The target is a PTS EIIB type-1 domain-containing protein, with the sequence: MTTGDKWKIATLTIFTLGFCWVYWSVKNKKVKKLKKGEINKLDSSMDTLELINLLGGKSNISSVSNTISRIKVIINDKSIVQKDKLEQLKYVSGIMISSNNVSLVVGDYAKKLSEELNNEIAK

The starting design was an 84-residue helical minibinder: SEEERIRRKLIGLVKRIASIMKGRHDKEDLESFYNDVMSEIAEANIPEMFSIVKYLRFYAIGVIKDEELRAEVLSAIAEFVGSV

The two are predicted to dock like this:
Amino acid sequence: MTTGDKWKIATLTIFTLGFCWVYWSVKNKKVKKLKKGEINKLDSSMDTLELINLLGGKSNISSVSNTISRIKVIINDKSIVQKDKLEQLKYVSGIMISSNNVSLVVGDYAKKLSEELNNEIAK
Amino acid sequence: SEEERIRRKLIGLVKRIASIMKGRHDKEDLESFYNDVMSEIAEANIPEMFSIVKYLRFYAIGVIKDEELRAEVLSAIAEFVGSV
Repeated sequence: MTTGDKWKIATLTIFTLGFCWVYWSVKNKKVKKLKKGEINKLDSSMDTLELINLLGGKSNISSVSNTISRIKVIINDKSIVQKDKLEQLKYVSGIMISSNNVSLVVGDYAKKLSEELNNEIAK
Repeated sequence: SEEERIRRKLIGLVKRIASIMKGRHDKEDLESFYNDVMSEIAEANIPEMFSIVKYLRFYAIGVIKDEELRAEVLSAIAEFVGSV
């Protein structure tokens, strides 16, 4: 193979990998959007009042936000957060408590759970 | 110190997980996960760092739906655990 042939193959490989990466990025975004948009109801085991209580009550919660898989609750006092009980919730896969927030891995329900928590806190 | 050795290795693990997941997982979720974990590692003591490792494992199991990607991330975590 000549040097020019190797360069042409390398260029084509780079473009093909780049195109595949863009294709997979678009596909993954569509799948995430579909899951995110199709969950409009919490599972019956997801009691928002219980979750608020375990986080130390409405007064301990400053804000609630989410990603596609996690909710992040900004809290005032981490010492009144009931970590052990939060870890026992069936819909919580993992928990990380920092000085000013609690991150809960809840999967596909993250957006809906965040919305319901915010609705409850606003009352 | 032992704490700083483990901290450096844990930082390396999180960077490796992020590298494995880049382009194969939601960018915003991965960036949020990375930033949160790196912030917690900075001030963690040894028990807290192992709690963070537990969180990494639960994140991988609970969030990654692709079996191959999940296996790659879990393998990286297992290698870290064996190295400390």

The site centred on the target's strands, where G94, I95, M96 and V105 formed a mostly nonpolar patch beside the positively charged R70 and K72. A target loop carrying T67, I68 and S69 bordered it. Binder helix 2 presented acidic side chains to the charged part, while helix 3 laid aromatic rings against the strands. All structures and outcomes here were computed rather than measured, so any effect on binding is a prediction that may not hold.

Each round was compared with the best design so far, called the reference. The first, G23Y+F33K, scored below the starting design. Binder G23 lay in a loop with no lasting target contact, and F33, on helix 2, only grazed target R70. The variant could not be placed reliably on the target. A lysine next to that arginine might be repelled, and a loop may miss the flexibility of glycine, but the two effects could not be separated.

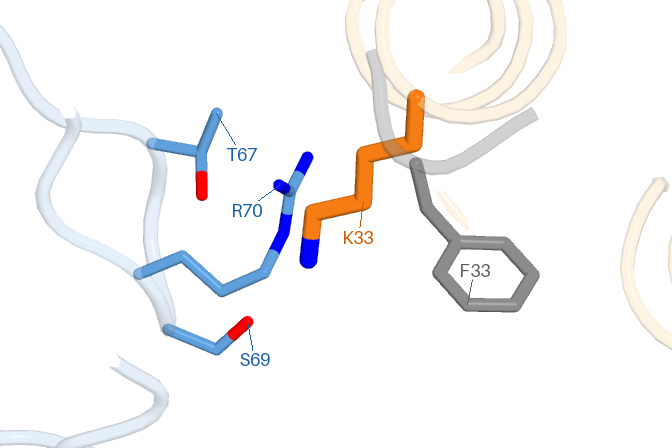
F33K laid onto the earlier pose near target T67, S69 and R70, with the old side chain gray, the new one orange and target residues blue. Here and below, any dashes link polar atoms that lie close in one sampled model; only those that persist from model to model count as bonds in the text.

Y59Q also scored below the reference. On binder helix 3, Y59 had rested against target R70, and with glutamine there the model found no dependable binding position. An aromatic ring offers a broad surface for an arginine to lie along, which a smaller, flexible amide probably could not replace.

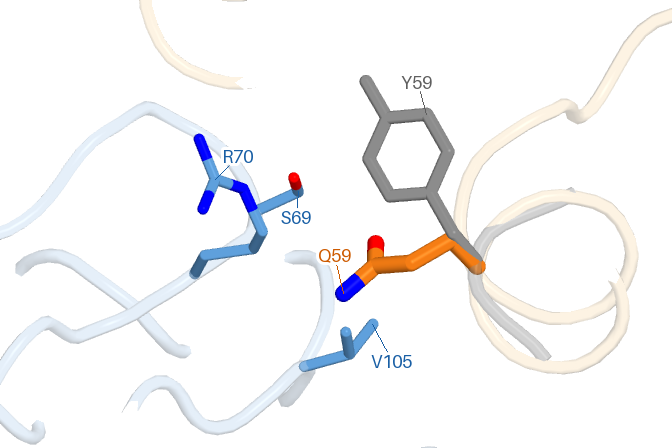
Y59Q laid onto the earlier pose, with target S69, R70 and V105.

Round three tried F33L, which scored above the starting design and became the reference. Where phenylalanine had only brushed target R70, leucine packed against it. The binder shifted, giving up the salt bridge from its D29 to R70 and the contact of its V37 with target M96. The smaller, branched side chain may have fitted the arginine's hydrocarbon stem well enough to outweigh those losses.

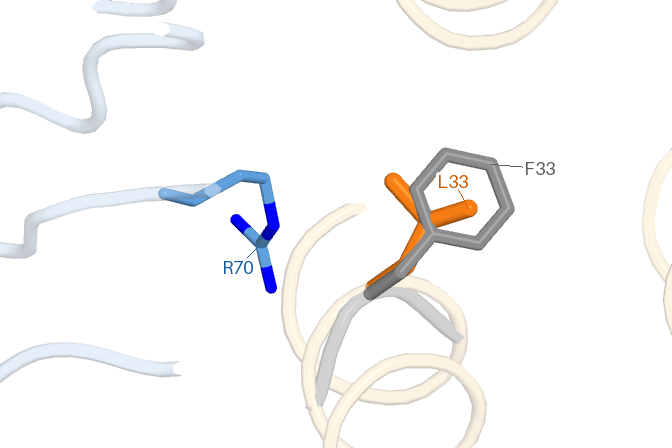
F33L beside target R70, with the old binder laid onto the new pose.

With D29E, the design scored about level with the reference, so aspartate stayed. Binder D29, on helix 2, had hydrogen-bonded to target T67 and S69 and leaned on T67 and I68. In a shifted pose, the longer glutamate kept those hydrogen bonds, added one to the I68 backbone and formed a salt bridge with target R70, but lost the packing. The gains and losses apparently cancelled.

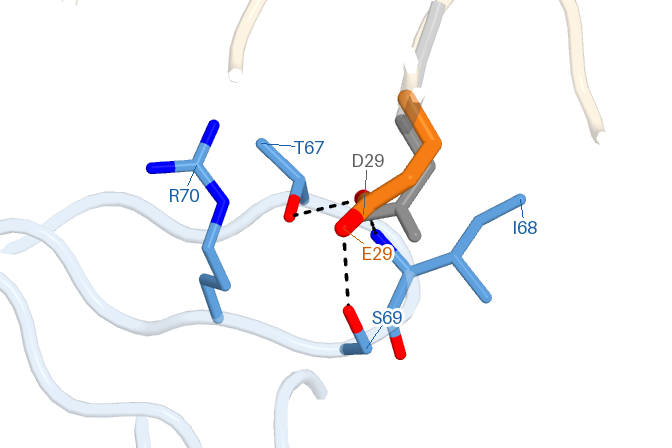
D29E with target T67, I68, S69 and R70.

Next came V63L, which scored far below the reference. Valine on binder helix 3 had sat against target S69, whereas the leucine variant had no trustworthy pose. Leucine is only one carbon larger, but it branches farther from the backbone, and the space beside the target loop may have been too tight for it.

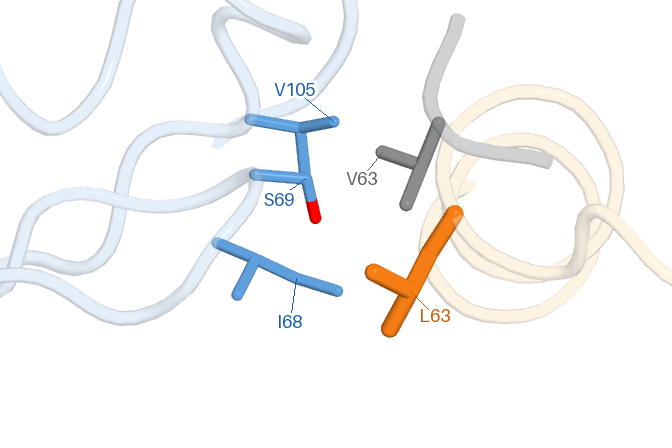
V63L near target I68, S69 and V105.

R57I+G82Y likewise scored far below the reference. Neither binder R57, on helix 3, nor G82, on helix 4, had touched the target consistently, and the variant could not be positioned with confidence. The contacts do not explain this result, although a disturbance of the binder's own helix packing is one possibility.

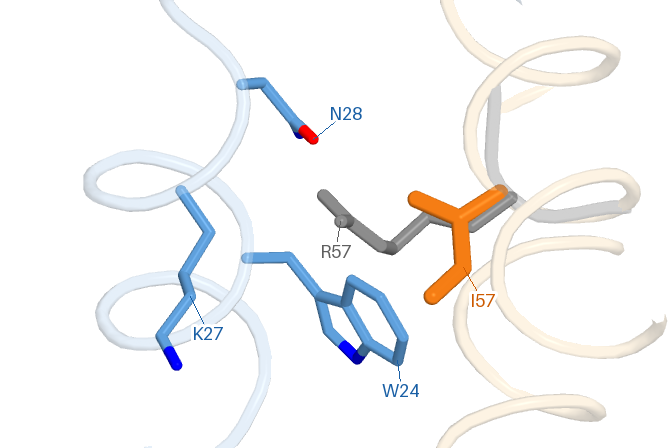
R57I laid onto the earlier pose, with target W24, K27 and N28.

In round seven, S75K+A78E scored much the same as the reference and was not kept. Both positions lay on binder helix 4 and had lacked stable target contacts. K75 still had none, while E78 reached target W21, and the pose moved enough for binder V37 to meet target M96 again. Touching more of the target did not by itself improve predicted binding.

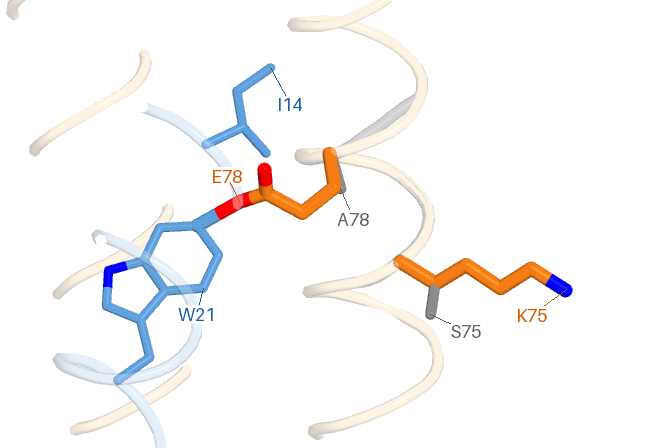
A78E and S75K with target I14 and W21, the old binder laid onto the new pose.

The pair S32E+Y55F scored below the reference. Binder S32 had hydrogen-bonded to target R70, including through a backbone group, whereas glutamate touched target T67 and paired with target K72. At binder position 55, phenylalanine preserved the packing on target G94, I95, M96 and V105 but lacked tyrosine's hydrogen bond to R70. As the pose shifted, binder L33 also came off R70 and D29 stopped packing against T67. Both changes took contacts away from the same arginine, which is a plausible cause, though this round could not divide the blame.

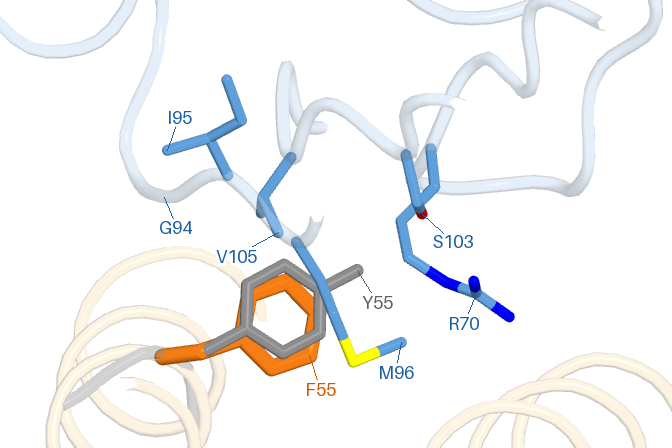
Y55F with target R70, G94, I95, M96, S103 and V105, the old binder laid onto the new pose.

D29Y+F58S scored far below the reference. Binder D29 had been hydrogen-bonded to the target loop at T67 and S69, and F58, on helix 3, had covered target S93 and G94. No reliable complex emerged for the variant. A bulky tyrosine would struggle to reproduce the bonds of a compact carboxylate, but the serine may have contributed too.

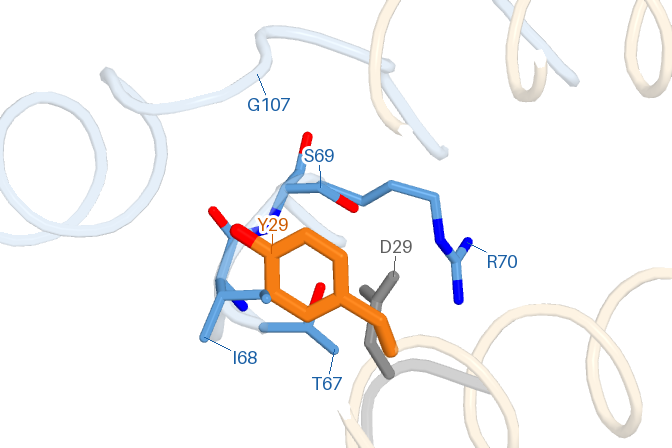
D29Y laid onto the earlier pose, with target T67, I68, S69, R70 and G107.

Round ten, I77A, scored on a par with the reference, which remained in place. Neither side chain at this helix 4 position held a steady contact with the target. The binder moved, losing the packing of its D29 on target T67 and the backbone hydrogen bond between its S32 and target R70, which suggests that those particular contacts were dispensable.

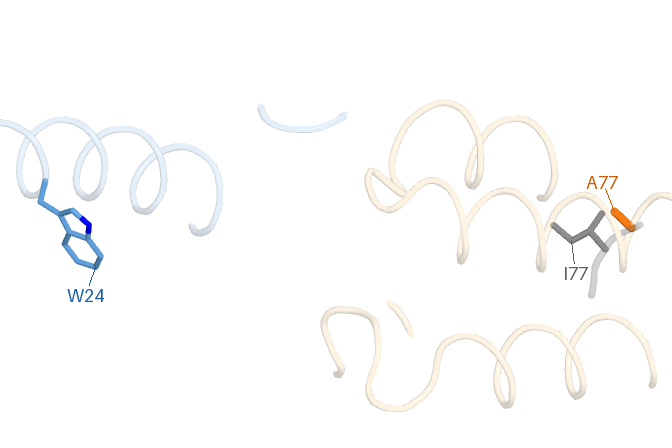
I77A with target W24.

When R57I+F58V was tried, it scored far below the reference. Binder R57 had no regular partner on the target, F58 had lain over target S93 and G94, and the variant gave no credible pose. Isoleucine and valine both branch close to the backbone, and placing them side by side may have strained helix 3. R57I had now appeared in two large drops, making it suspect, but it was never tested alone.

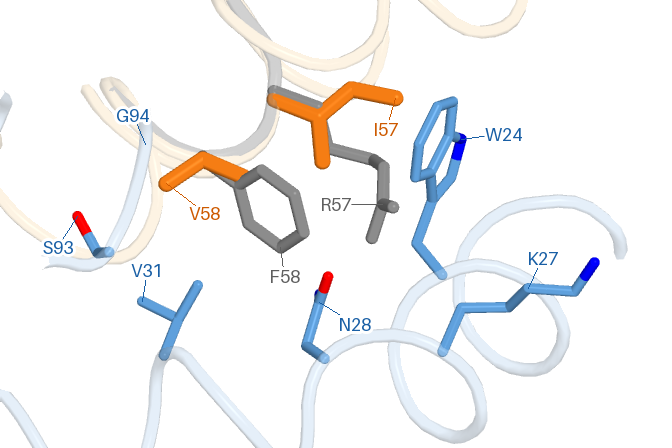
R57I and F58V laid onto the earlier pose, with target W24, K27, N28, V31, S93 and G94.

D26I+A78M scored below the reference. Binder D26, in the loop before helix 2, had rested on target I68, while binder A78 had no persistent contact. Isoleucine might seem a natural partner for I68, yet the variant's placement was uncertain, leaving no new contacts to explain the drop.

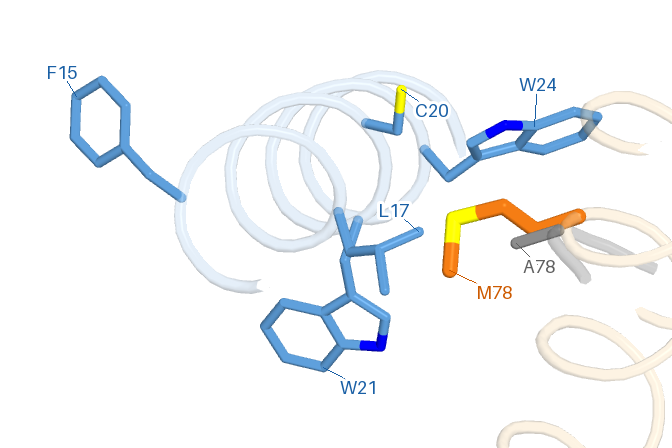
A78M with target F15, L17, C20, W21 and W24.

Round thirteen made the changes E40A+F58R and scored far above the reference, so both were carried forward with F33L. On binder helix 2, E40 had packed against target M96 and S98 and hydrogen-bonded to S98, and alanine kept only the M96 contact. Binder R58 lay over target S93 and G94 as phenylalanine had. In the shifted pose, binder D36 packed against target K72, binder V37 returned to M96, and binder E43 hydrogen-bonded to target S99. Removing a charge beside the methionine may have let helix 2 settle better, or arginine may have suited its surroundings better than the ring. Neither change was isolated, so the credit belongs to the pair.

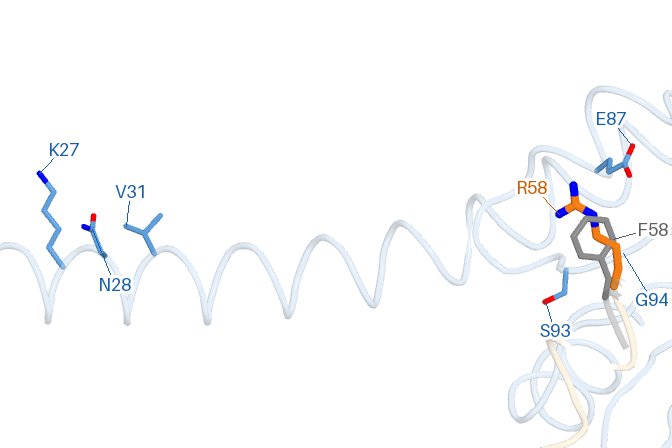
F58R with target K27, N28, V31, E87, S93 and G94.

D36E+Y55F scored below this new reference. Binder D36 had formed salt bridges with target R70 and K72 and packed against the latter. Glutamate kept the R70 bridge but exchanged K72 for a hydrogen bond to target S103. Binder F55 again covered the nonpolar patch without bonding to R70, and a new backbone hydrogen bond between binder D29 and R70 did not make up the difference. Either change could have been responsible, since each removed a polar link to the target's basic residues.

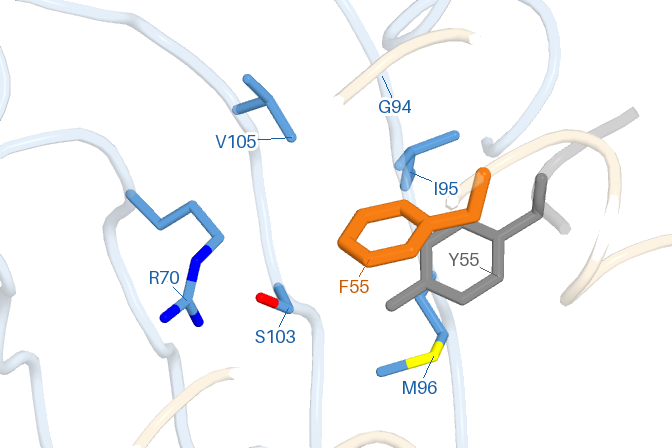
Y55F among target R70, G94, I95, M96, S103 and V105.

The combination D26I+I52L scored far below the reference. Binder I26 touched target I68 just as aspartate had, and L52, on helix 3, pressed on target M96, which I52 had scarcely reached. Meanwhile binder D29 lost its packing on target T67 and binder V37 lost M96. Leucine may have crowded the methionine, or the binder loop may prefer a polar residue at 26, but these modest rearrangements do not readily account for so large a fall.

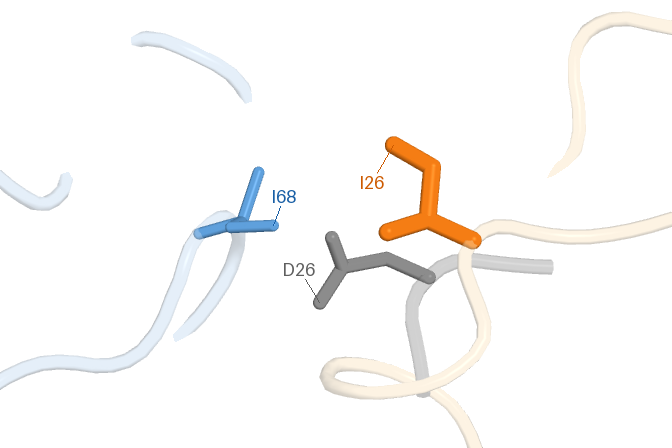
D26I beside target I68.

In round sixteen, A40Y scored about even with the reference, and alanine was retained. Tyrosine reached target S98 as well as M96, while binder D36 lost its packing on target K72 and binder V37 came off M96. Position 40 evidently had room for a ring, so small size alone is unlikely to have been what mattered there.

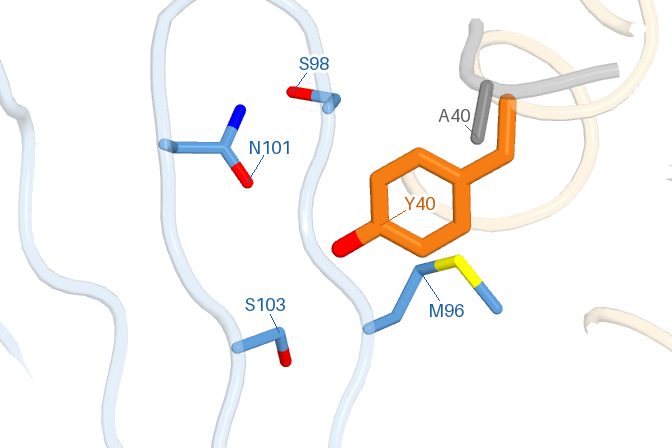
A40Y with target M96, S98, N101 and S103.

Y55F, now on its own, scored below the reference. The binder's ring still lay on target G94, I95, M96 and V105, and the only contact lost was the hydrogen bond to target R70. Because tyrosine and phenylalanine differ by just a hydroxyl, this was good evidence that the bond contributed to predicted binding. It could also explain at least part of the drops in rounds eight and fourteen.

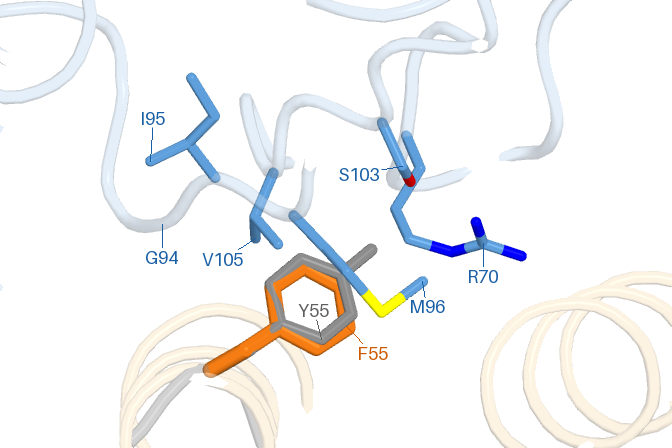
Y55F with target R70, G94, I95, M96, S103 and V105, the old binder overlaid on the new pose.

D26N+R58G scored above the reference and replaced it. Binder N26 kept the contact with target I68, remaining polar while shedding the charge. At binder position 58, side-chain packing on target S93 and G94 gave way to a backbone hydrogen bond with S93. Elsewhere, binder D29 and D36 lost their packing on target T67 and K72, and binder E43 lost its bond to target S99. Glycine usually costs a helix some stability, but here it may have allowed a closer approach to the strand. The asparagine could equally have supplied the gain.

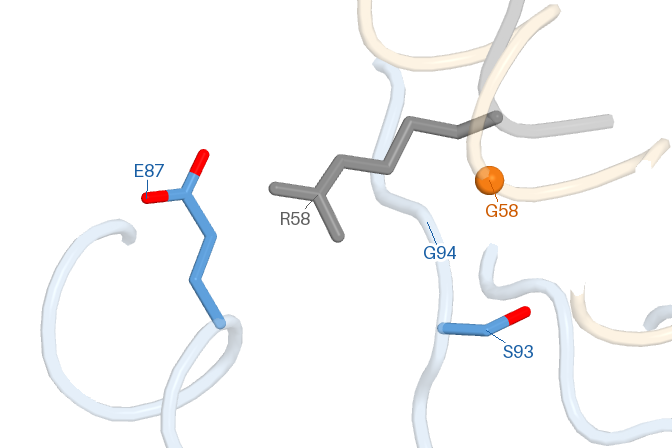
R58G with target E87, S93 and G94.

D29E+G58R scored roughly the same as the reference and was not adopted. Binder E29 again kept the hydrogen bonds to target T67 and S69, trading packing on I68 for a bond to its backbone and a salt bridge with target R70. Binder R58 regained its packing on target S93 and G94 at the expense of the backbone bond. The pose shifted, adding backbone hydrogen bonds from binder S32 and E43 to target R70 and S99, respectively, and restoring the packing of binder D36 on target K72. The level result cautions against treating glycine at 58 as essential.

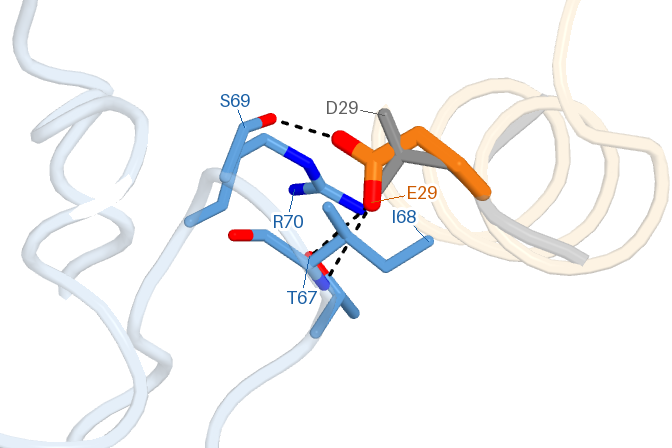
D29E with target T67, I68, S69 and R70, the old binder laid onto the new pose.

The best design overall came from round eighteen, carried D26N+F33L+E40A+F58G relative to the start, and scored far above it with a confidently predicted interface: SEEERIRRKLIGLVKRIASIMKGRHNKEDLESLYNDVMSAIAEANIPEMFSIVKYLRGYAIGVIKDEELRAEVLSAIAEFVGSV

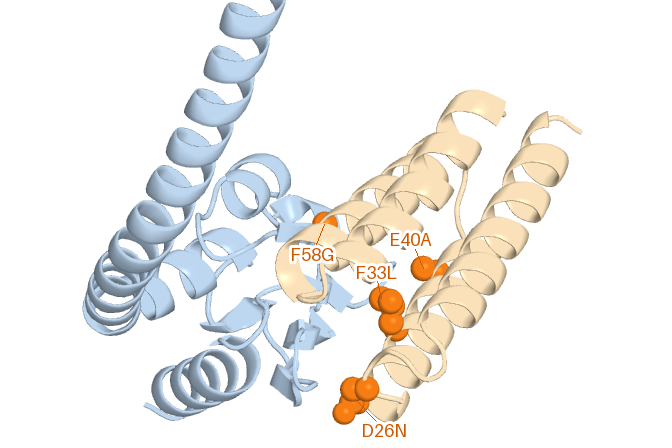
The whole final complex, with the target pale blue, the binder pale orange and the side chains that differ from the start as orange spheres.

Taken together, the predictions favored a binder that surrounds target R70. In the best design, binder L33 and Y59 packed against it, S32 and Y55 hydrogen-bonded to it, and D36 formed salt bridges with both R70 and target K72. The clearest evidence came from single changes, which supported leucine at 33, tyrosine at 55 and 59, and a compact valine at 63 against target S69. Binder Y55 served a double purpose, covering the nonpolar patch with its ring while its hydroxyl reached the arginine.

Around that centre, the predictions favored an acidic side chain of either length at binder position 29 for target T67 and S69. With less certainty, they favored a small polar residue at 26 and an uncharged one at 40 beside target M96, while either glycine or arginine served at 58. At the rim of the final model, binder E48, K54 and K65 paired with the opposite charges of target K78, E87 and D108, and binder S51 hydrogen-bonded to target K83, though none of these positions was varied.

The predictions argued against enlarging binder V63, removing the ring at 59 or dropping the hydroxyl at 55. Isoleucine at 26 or 57, tyrosine at 29, lysine at 33, leucine at 52 and serine or valine at 58 also deserve caution, although each was seen only alongside another change.